User: The target is a Stage 0 sporulation protein A homolog from the Terrabacteria group, and the design is a 68-residue minibinder.

Target: MALKIFIVDDEQLIIDVLQAYLEREGYEVYSANNGAEALKKIKEQKPDFLILDLMLPDISGEEICRQVRGFSNMPILMLTAKTAEEDRIQGIVIGADDYVTKPFSPREVVVRVQAILRRTGLNQHHQGKFNFNNGDLEIDLPRYEVTVREKVVDLTPIEFKLLAGMAGHPGRVYSRLELLEKVQDDAYEGYERNIDVHIKNLRKKIEVDTRNPSYILTVFGIGYKFGGKSDVTHSPR

Starting design: SHIPLRSLGDNDADFDNFVDALAVFYQLYMAGASPEERERRMRRFFRARGMTPAFSEFTLDYAVARVQ

How does the design sit on the target?

Reply: The binder lays helix 1 across target L13, V17, A20, Y21 and R24, reaching the target loop at P103 and F104. Its N-terminal loop runs past target Q19 and E23, while its helix 3 meets target Q12, L13 and D16. All the structures and binding outcomes here come from computation, and none from measurement. Each step edits the template, meaning the best design so far.

User: What does V19→E in helix 1 do?

Reply: It is expected to reduce affinity sharply. Binder V19 rests against target A20, Y21 and R24, and with glutamate there the binder cannot be placed reliably. Burying a charge in this snug spot probably costs more than the nearby arginine can repay.

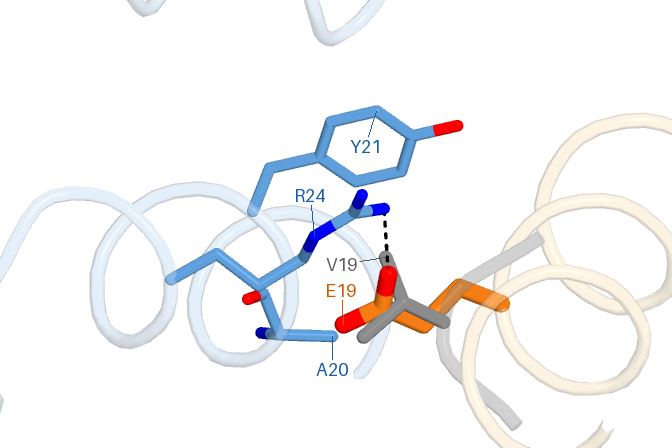
V19→E beside target A20, Y21 and R24, with the old side chain gray, the new one orange and target residues blue. These views use one predicted model apiece and draw its polar contacts as dashes; the text counts only contacts that most of the models share.

User: And Y62→F, in helix 3?

Reply: Predicted binding is stronger, and the edit enters the template. The tyrosine touches target D16 and hydrogen-bonds to it, whereas phenylalanine keeps only the ring contact. That bond may not repay the cost of stripping water from the hydroxyl and the carboxylate.

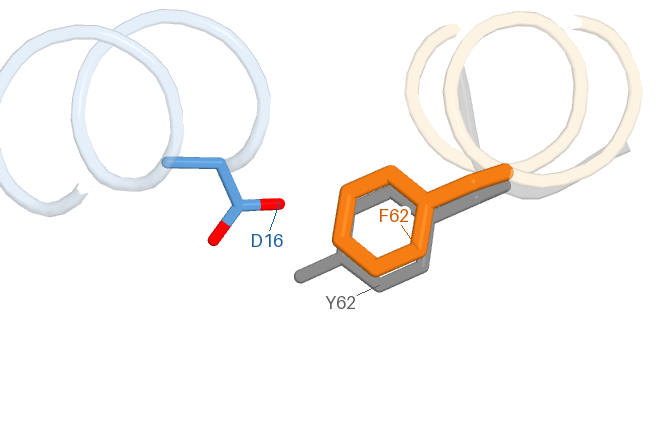
Y62→F next to target D16.

User: What about L5→H in the N-terminal loop?

Reply: This is a far poorer predicted binder. Binder L5 lies on target D16, Q19 and A20, with its backbone hydrogen-bonded to target E23. The variant has no dependable pose, which suggests that a flat, polar ring cannot replace leucine as the loop's anchor.

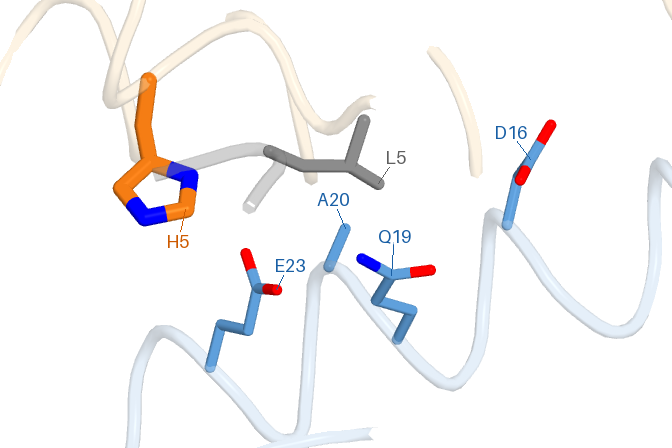
L5→H laid onto the earlier design's pose, with target D16, Q19, A20 and E23.

User: How does H2→L, near the binder's tip, fare?

Reply: Predicted binding is weaker, so histidine stays. It hydrogen-bonds to target S31, while leucine finds no lasting contact. A polar side chain seems to help hold this end of the loop down.

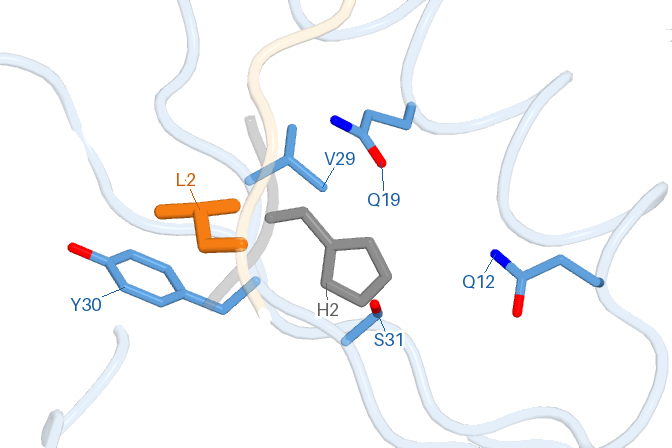
H2→L near target V29, Y30 and S31.

User: What happens with V19→A?

Reply: It is expected to enhance affinity, and it joins Y62→F in the template. Alanine still touches target A20 and Y21, though here it misses target R24. Elsewhere, hydrogen bonds appear from binder D20 to target Y21 and from binder Q27 to the backbone of target F104. Binder R6 loses its bond to the backbone of target E23, and binder Y26 leaves target V17. The smaller side chain may let helix 1 settle more comfortably.

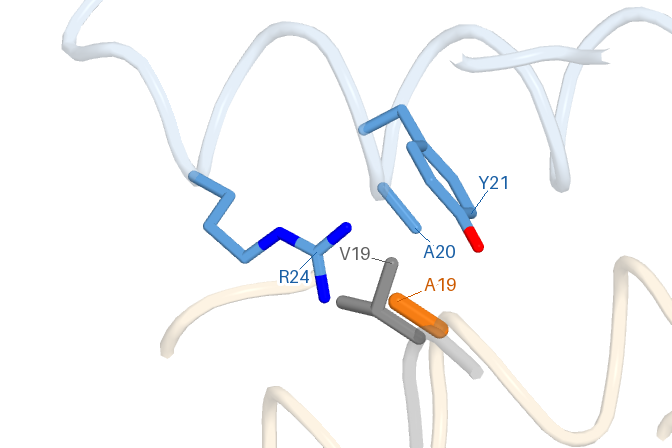
V19→A facing target A20, Y21 and R24.

User: Further along helix 1, what about Y26→L?

Reply: The result is a poorer predicted binder. Binder Y26 nestles among target L13, I14, P103 and F104 and hydrogen-bonds to the backbone of that phenylalanine. Leucine picks up target V17 but gives up the bond and target P103, and binder L22 slips off target V17. Tyrosine's reach and hydroxyl probably suit this site better than plain hydrophobic bulk.

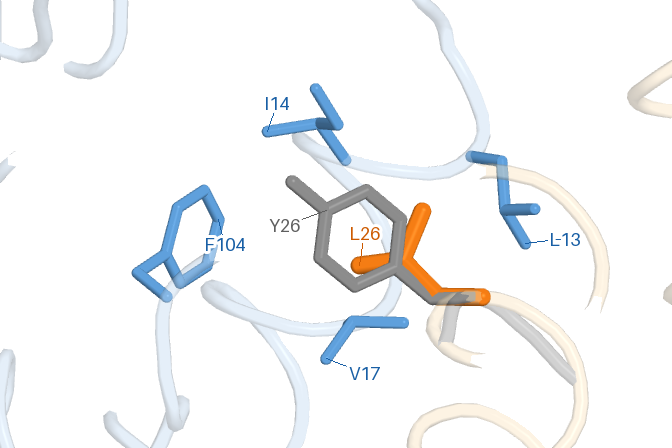
Y26→L with target L13, I14, V17 and F104, the old binder laid onto the new pose.

User: What does L5→H do on the current template?

Reply: Predicted binding is again much weaker. Histidine only grazes target E23, without leucine's backbone bond or its seat on target D16, Q19 and A20. The losses spread: binder H2 leaves target Y30, binder R6 loses its backbone bond to target E23, and binder L22 leaves target V17. Leucine appears to position the whole loop.

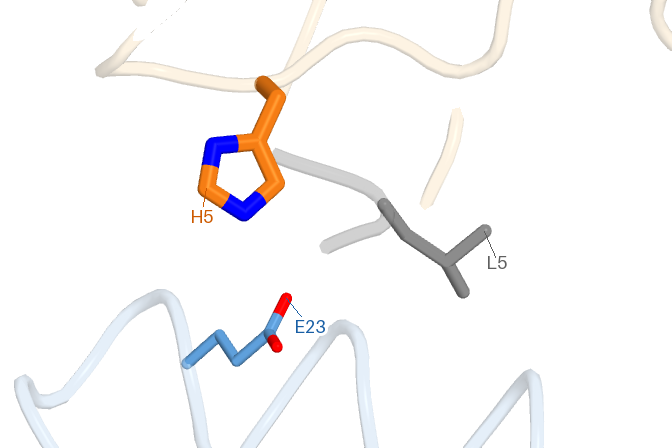
L5→H near target E23, the old binder laid onto the new pose.

User: And R66→E in helix 3?

Reply: That edit is expected to reduce affinity. Both side chains lie against target Q12, L13 and D16, but arginine forms a salt bridge with the aspartate, whereas glutamate brings a second negative charge close to it. Repulsion is the likely cost.

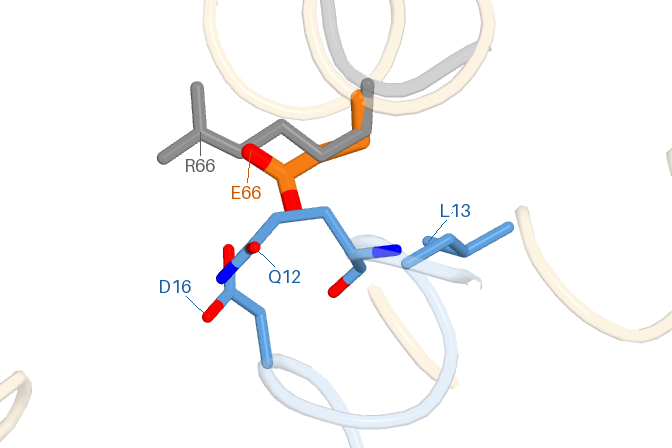
R66→E with target Q12, L13 and D16, the old binder laid onto the new pose.

User: How about L5→V?

Reply: It makes a far poorer predicted binder. Valine keeps the backbone bond to target E23 and still meets target Q19 and A20, but it falls short of target D16, and binder H2 comes off target Y30. Being hydrophobic is apparently not enough here, and leucine's length and shape seem to matter.

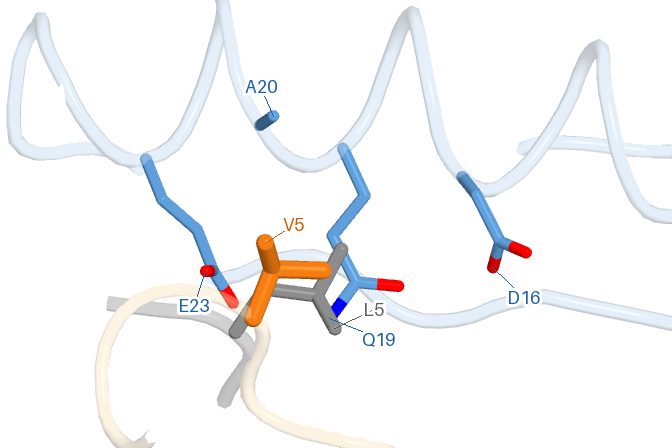
L5→V beside target D16, Q19, A20 and E23.

User: What comes of F15→I in helix 1?

Reply: Predicted binding is far weaker. The ring of binder F15 covers target A20, E23 and R24, while isoleucine makes no consistent contact. Binder L5 also loses target D16 and Q19, and binder H2 loses target Y30, so the ring may brace the loop as well.

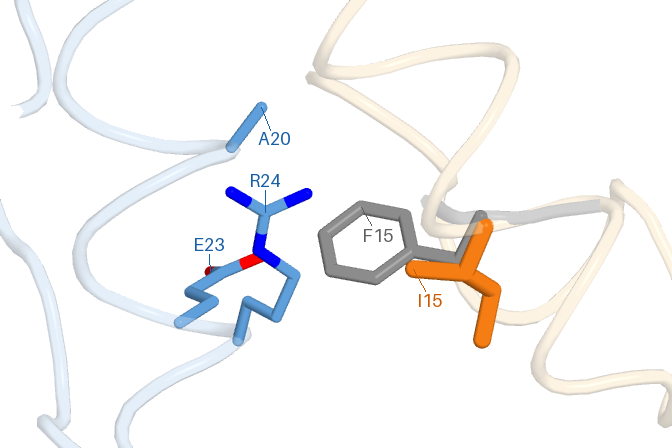
F15→I with target A20, E23 and R24.

User: And L22→K, in the middle of that helix?

Reply: It is expected to reduce affinity greatly. Binder L22 sits against target D16 and V17, and the lysine variant has no trustworthy placement. Although lysine could in principle pair with the aspartate, its charge is probably unwelcome against the valine.

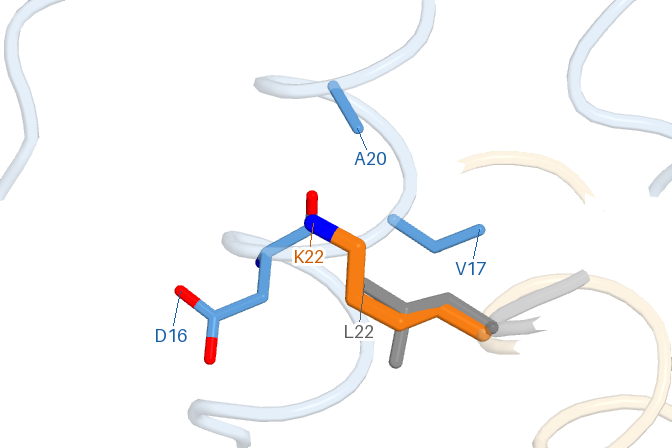
L22→K laid onto the earlier design's pose, with target D16, V17 and A20.

User: What about I3→N + D16→Q, in the binder's loop and helix 1?

Reply: Together they give a much poorer predicted binder. In the template, binder I3 only brushes target Q19, and binder D16 scarcely reaches target R24, yet the variant's pose is uncertain. Such light contacts do not explain the drop, and neither edit can be blamed alone.

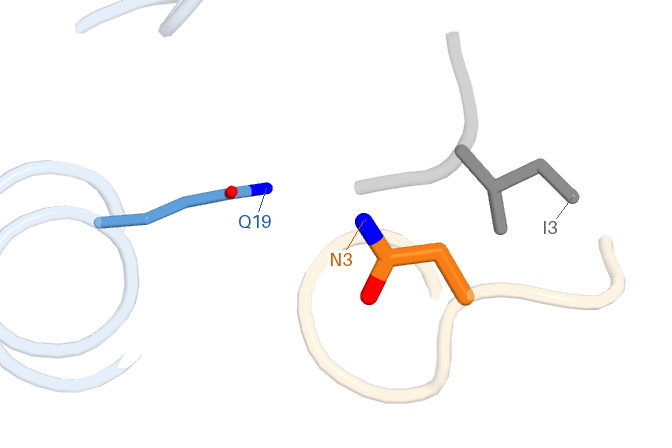
I3→N laid onto the earlier design's pose, near target Q19.

User: How does Y26→V turn out?

Reply: Predicted binding is weaker. Valine touches target L13 and V17, losing tyrosine's hold on target I14, P103 and F104. Binder Q27 trades its bond to the backbone of target F104 for contact with target P106, binder Y29 bonds to target E11, and binder M30 meets target I14. As with leucine, new contacts seem not to make up for a shorter reach toward the target loop.

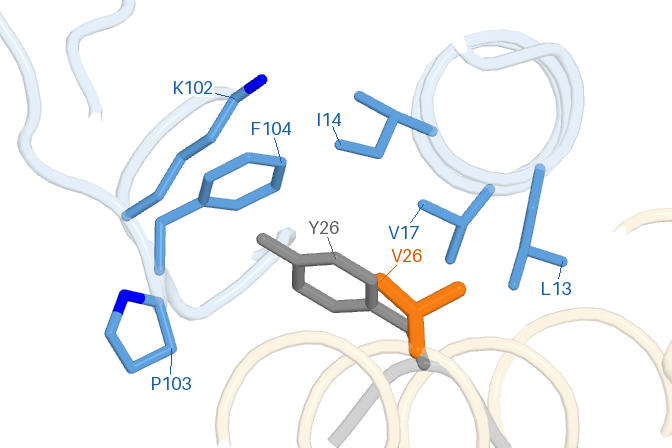
Y26→V among target L13, I14, V17, P103 and F104.

User: What do G9→V + A23→D, in the loop and helix 1, do?

Reply: They are expected to enhance affinity greatly, and both enter the template. Binder position 9 has no stable target contact before or after, and binder D23 touches target Y21 and P106 just as alanine does, so the contacts leave the gain unexplained. Valine might stiffen the loop, or aspartate might suit the positive charge around target R107, but this step cannot separate the two edits.

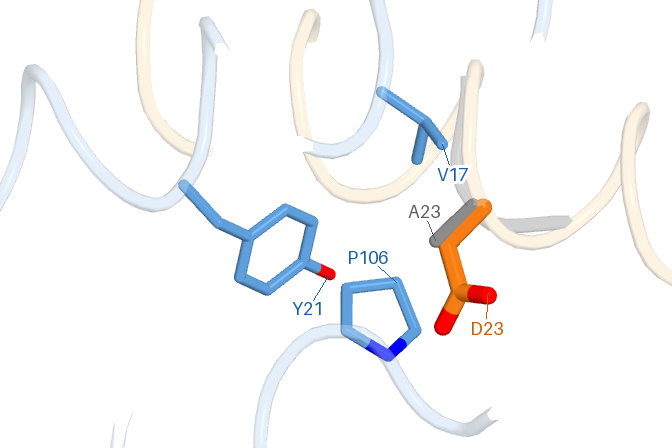
A23→D beside target V17, Y21 and P106.

User: And P4→S in the loop?

Reply: Predicted binding is about the same, and the template keeps proline. Either residue merely skims target Q19 and E23, so there is probably little at stake in this side chain.

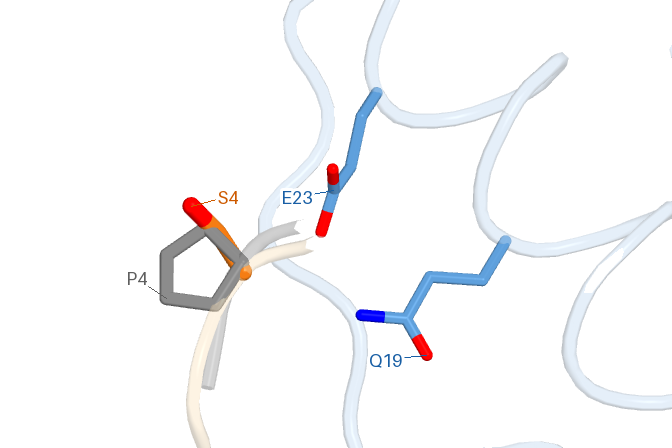
P4→S near target Q19 and E23.

User: What happens with R66→S?

Reply: It is a comparable predicted binder, and arginine stays. Arginine lies against target Q12 and L13 and forms a salt bridge with target D16. Serine still touches that leucine, adds a backbone-to-backbone bond with it, and hydrogen-bonds to the aspartate. A neutral donor thus seems to serve about as well as a positive charge.

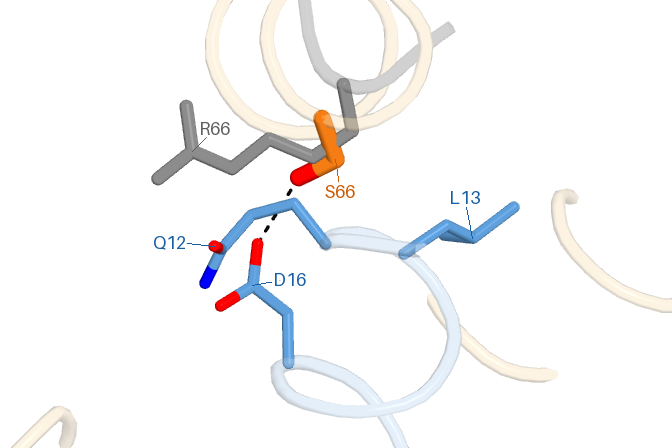
R66→S with target Q12, L13 and D16.

User: How about R6→N + D20→W, in the loop and helix 1?

Reply: The pair is expected to reduce affinity. Binder position 6 keeps its backbone bond to target E23. Binder D20, however, hydrogen-bonds to target Y21 and forms salt bridges with target R24 and R107, whereas tryptophan only grazes the tyrosine. Binder R66 gains some packing against target D16. Losing the polar network is the likelier cause, though neither edit is tested alone.

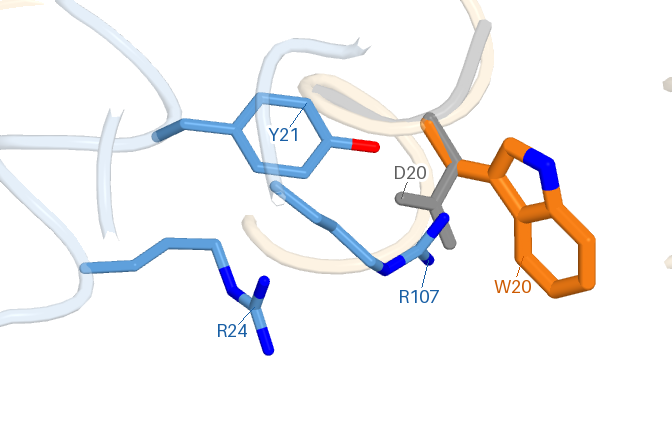
D20→W facing target Y21, R24 and R107.

User: And H2→N + D16→E, at the binder's tip and in helix 1?

Reply: Predicted binding is essentially unchanged, so neither is kept. Asparagine retains histidine's contact with target Y30 but loses the packing and hydrogen bond at target V29. Glutamate hardly meets target R24, with which binder D16 forms a salt bridge. These contacts look dispensable, unless the edits offset each other.

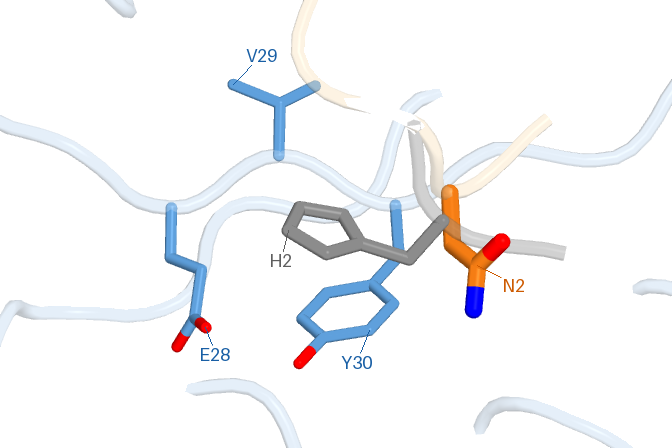
H2→N near target E28, V29 and Y30.

User: Which design comes out best overall?

Reply: The one carrying G9→V + V19→A + A23→D + Y62→F. It is a far better predicted binder than the start, and its interface is modelled with confidence.

Final design: SHIPLRSLVDNDADFDNFADALDVFYQLYMAGASPEERERRMRRFFRARGMTPAFSEFTLDFAVARVQ

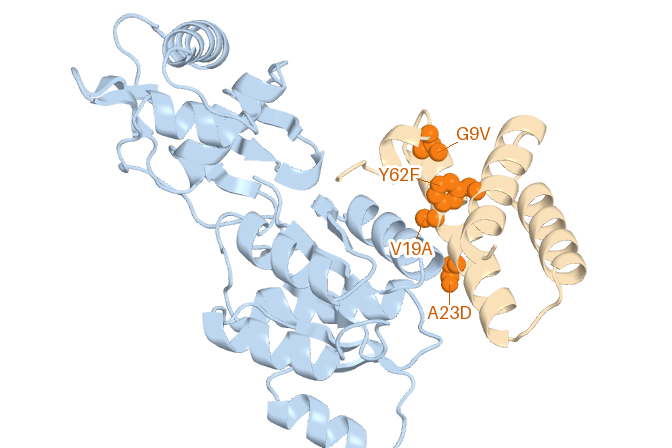
The whole final complex, with the target pale blue, the binder pale orange and side chains that differ from the start as orange spheres.

User: So what does this target want from a binder?

Reply: The predictions favor well-fitted nonpolar side chains along the target helix from L13 to R24. On the binder, that means leucine at 5 and 22, phenylalanine at 15 and 62, and a small alanine at 19. Tyrosine is preferred at binder position 26, where it spans the gap to the target loop and bonds to the backbone of target F104.

Around that core, they favor matched polar groups: probably an acid at binder position 20, facing target R24 and R107, arginine or serine at 66, facing target D16, and a polar residue at 2. Binder V9 and D23 are favored as a pair, with their separate contributions unknown.

They disfavor glutamate at binder position 19, lysine at 22, and an acid at 66. They also disfavor swapping binder L5, F15 or Y26 for shorter hydrophobic side chains, since shape and reach appear to count there as well as hydrophobicity.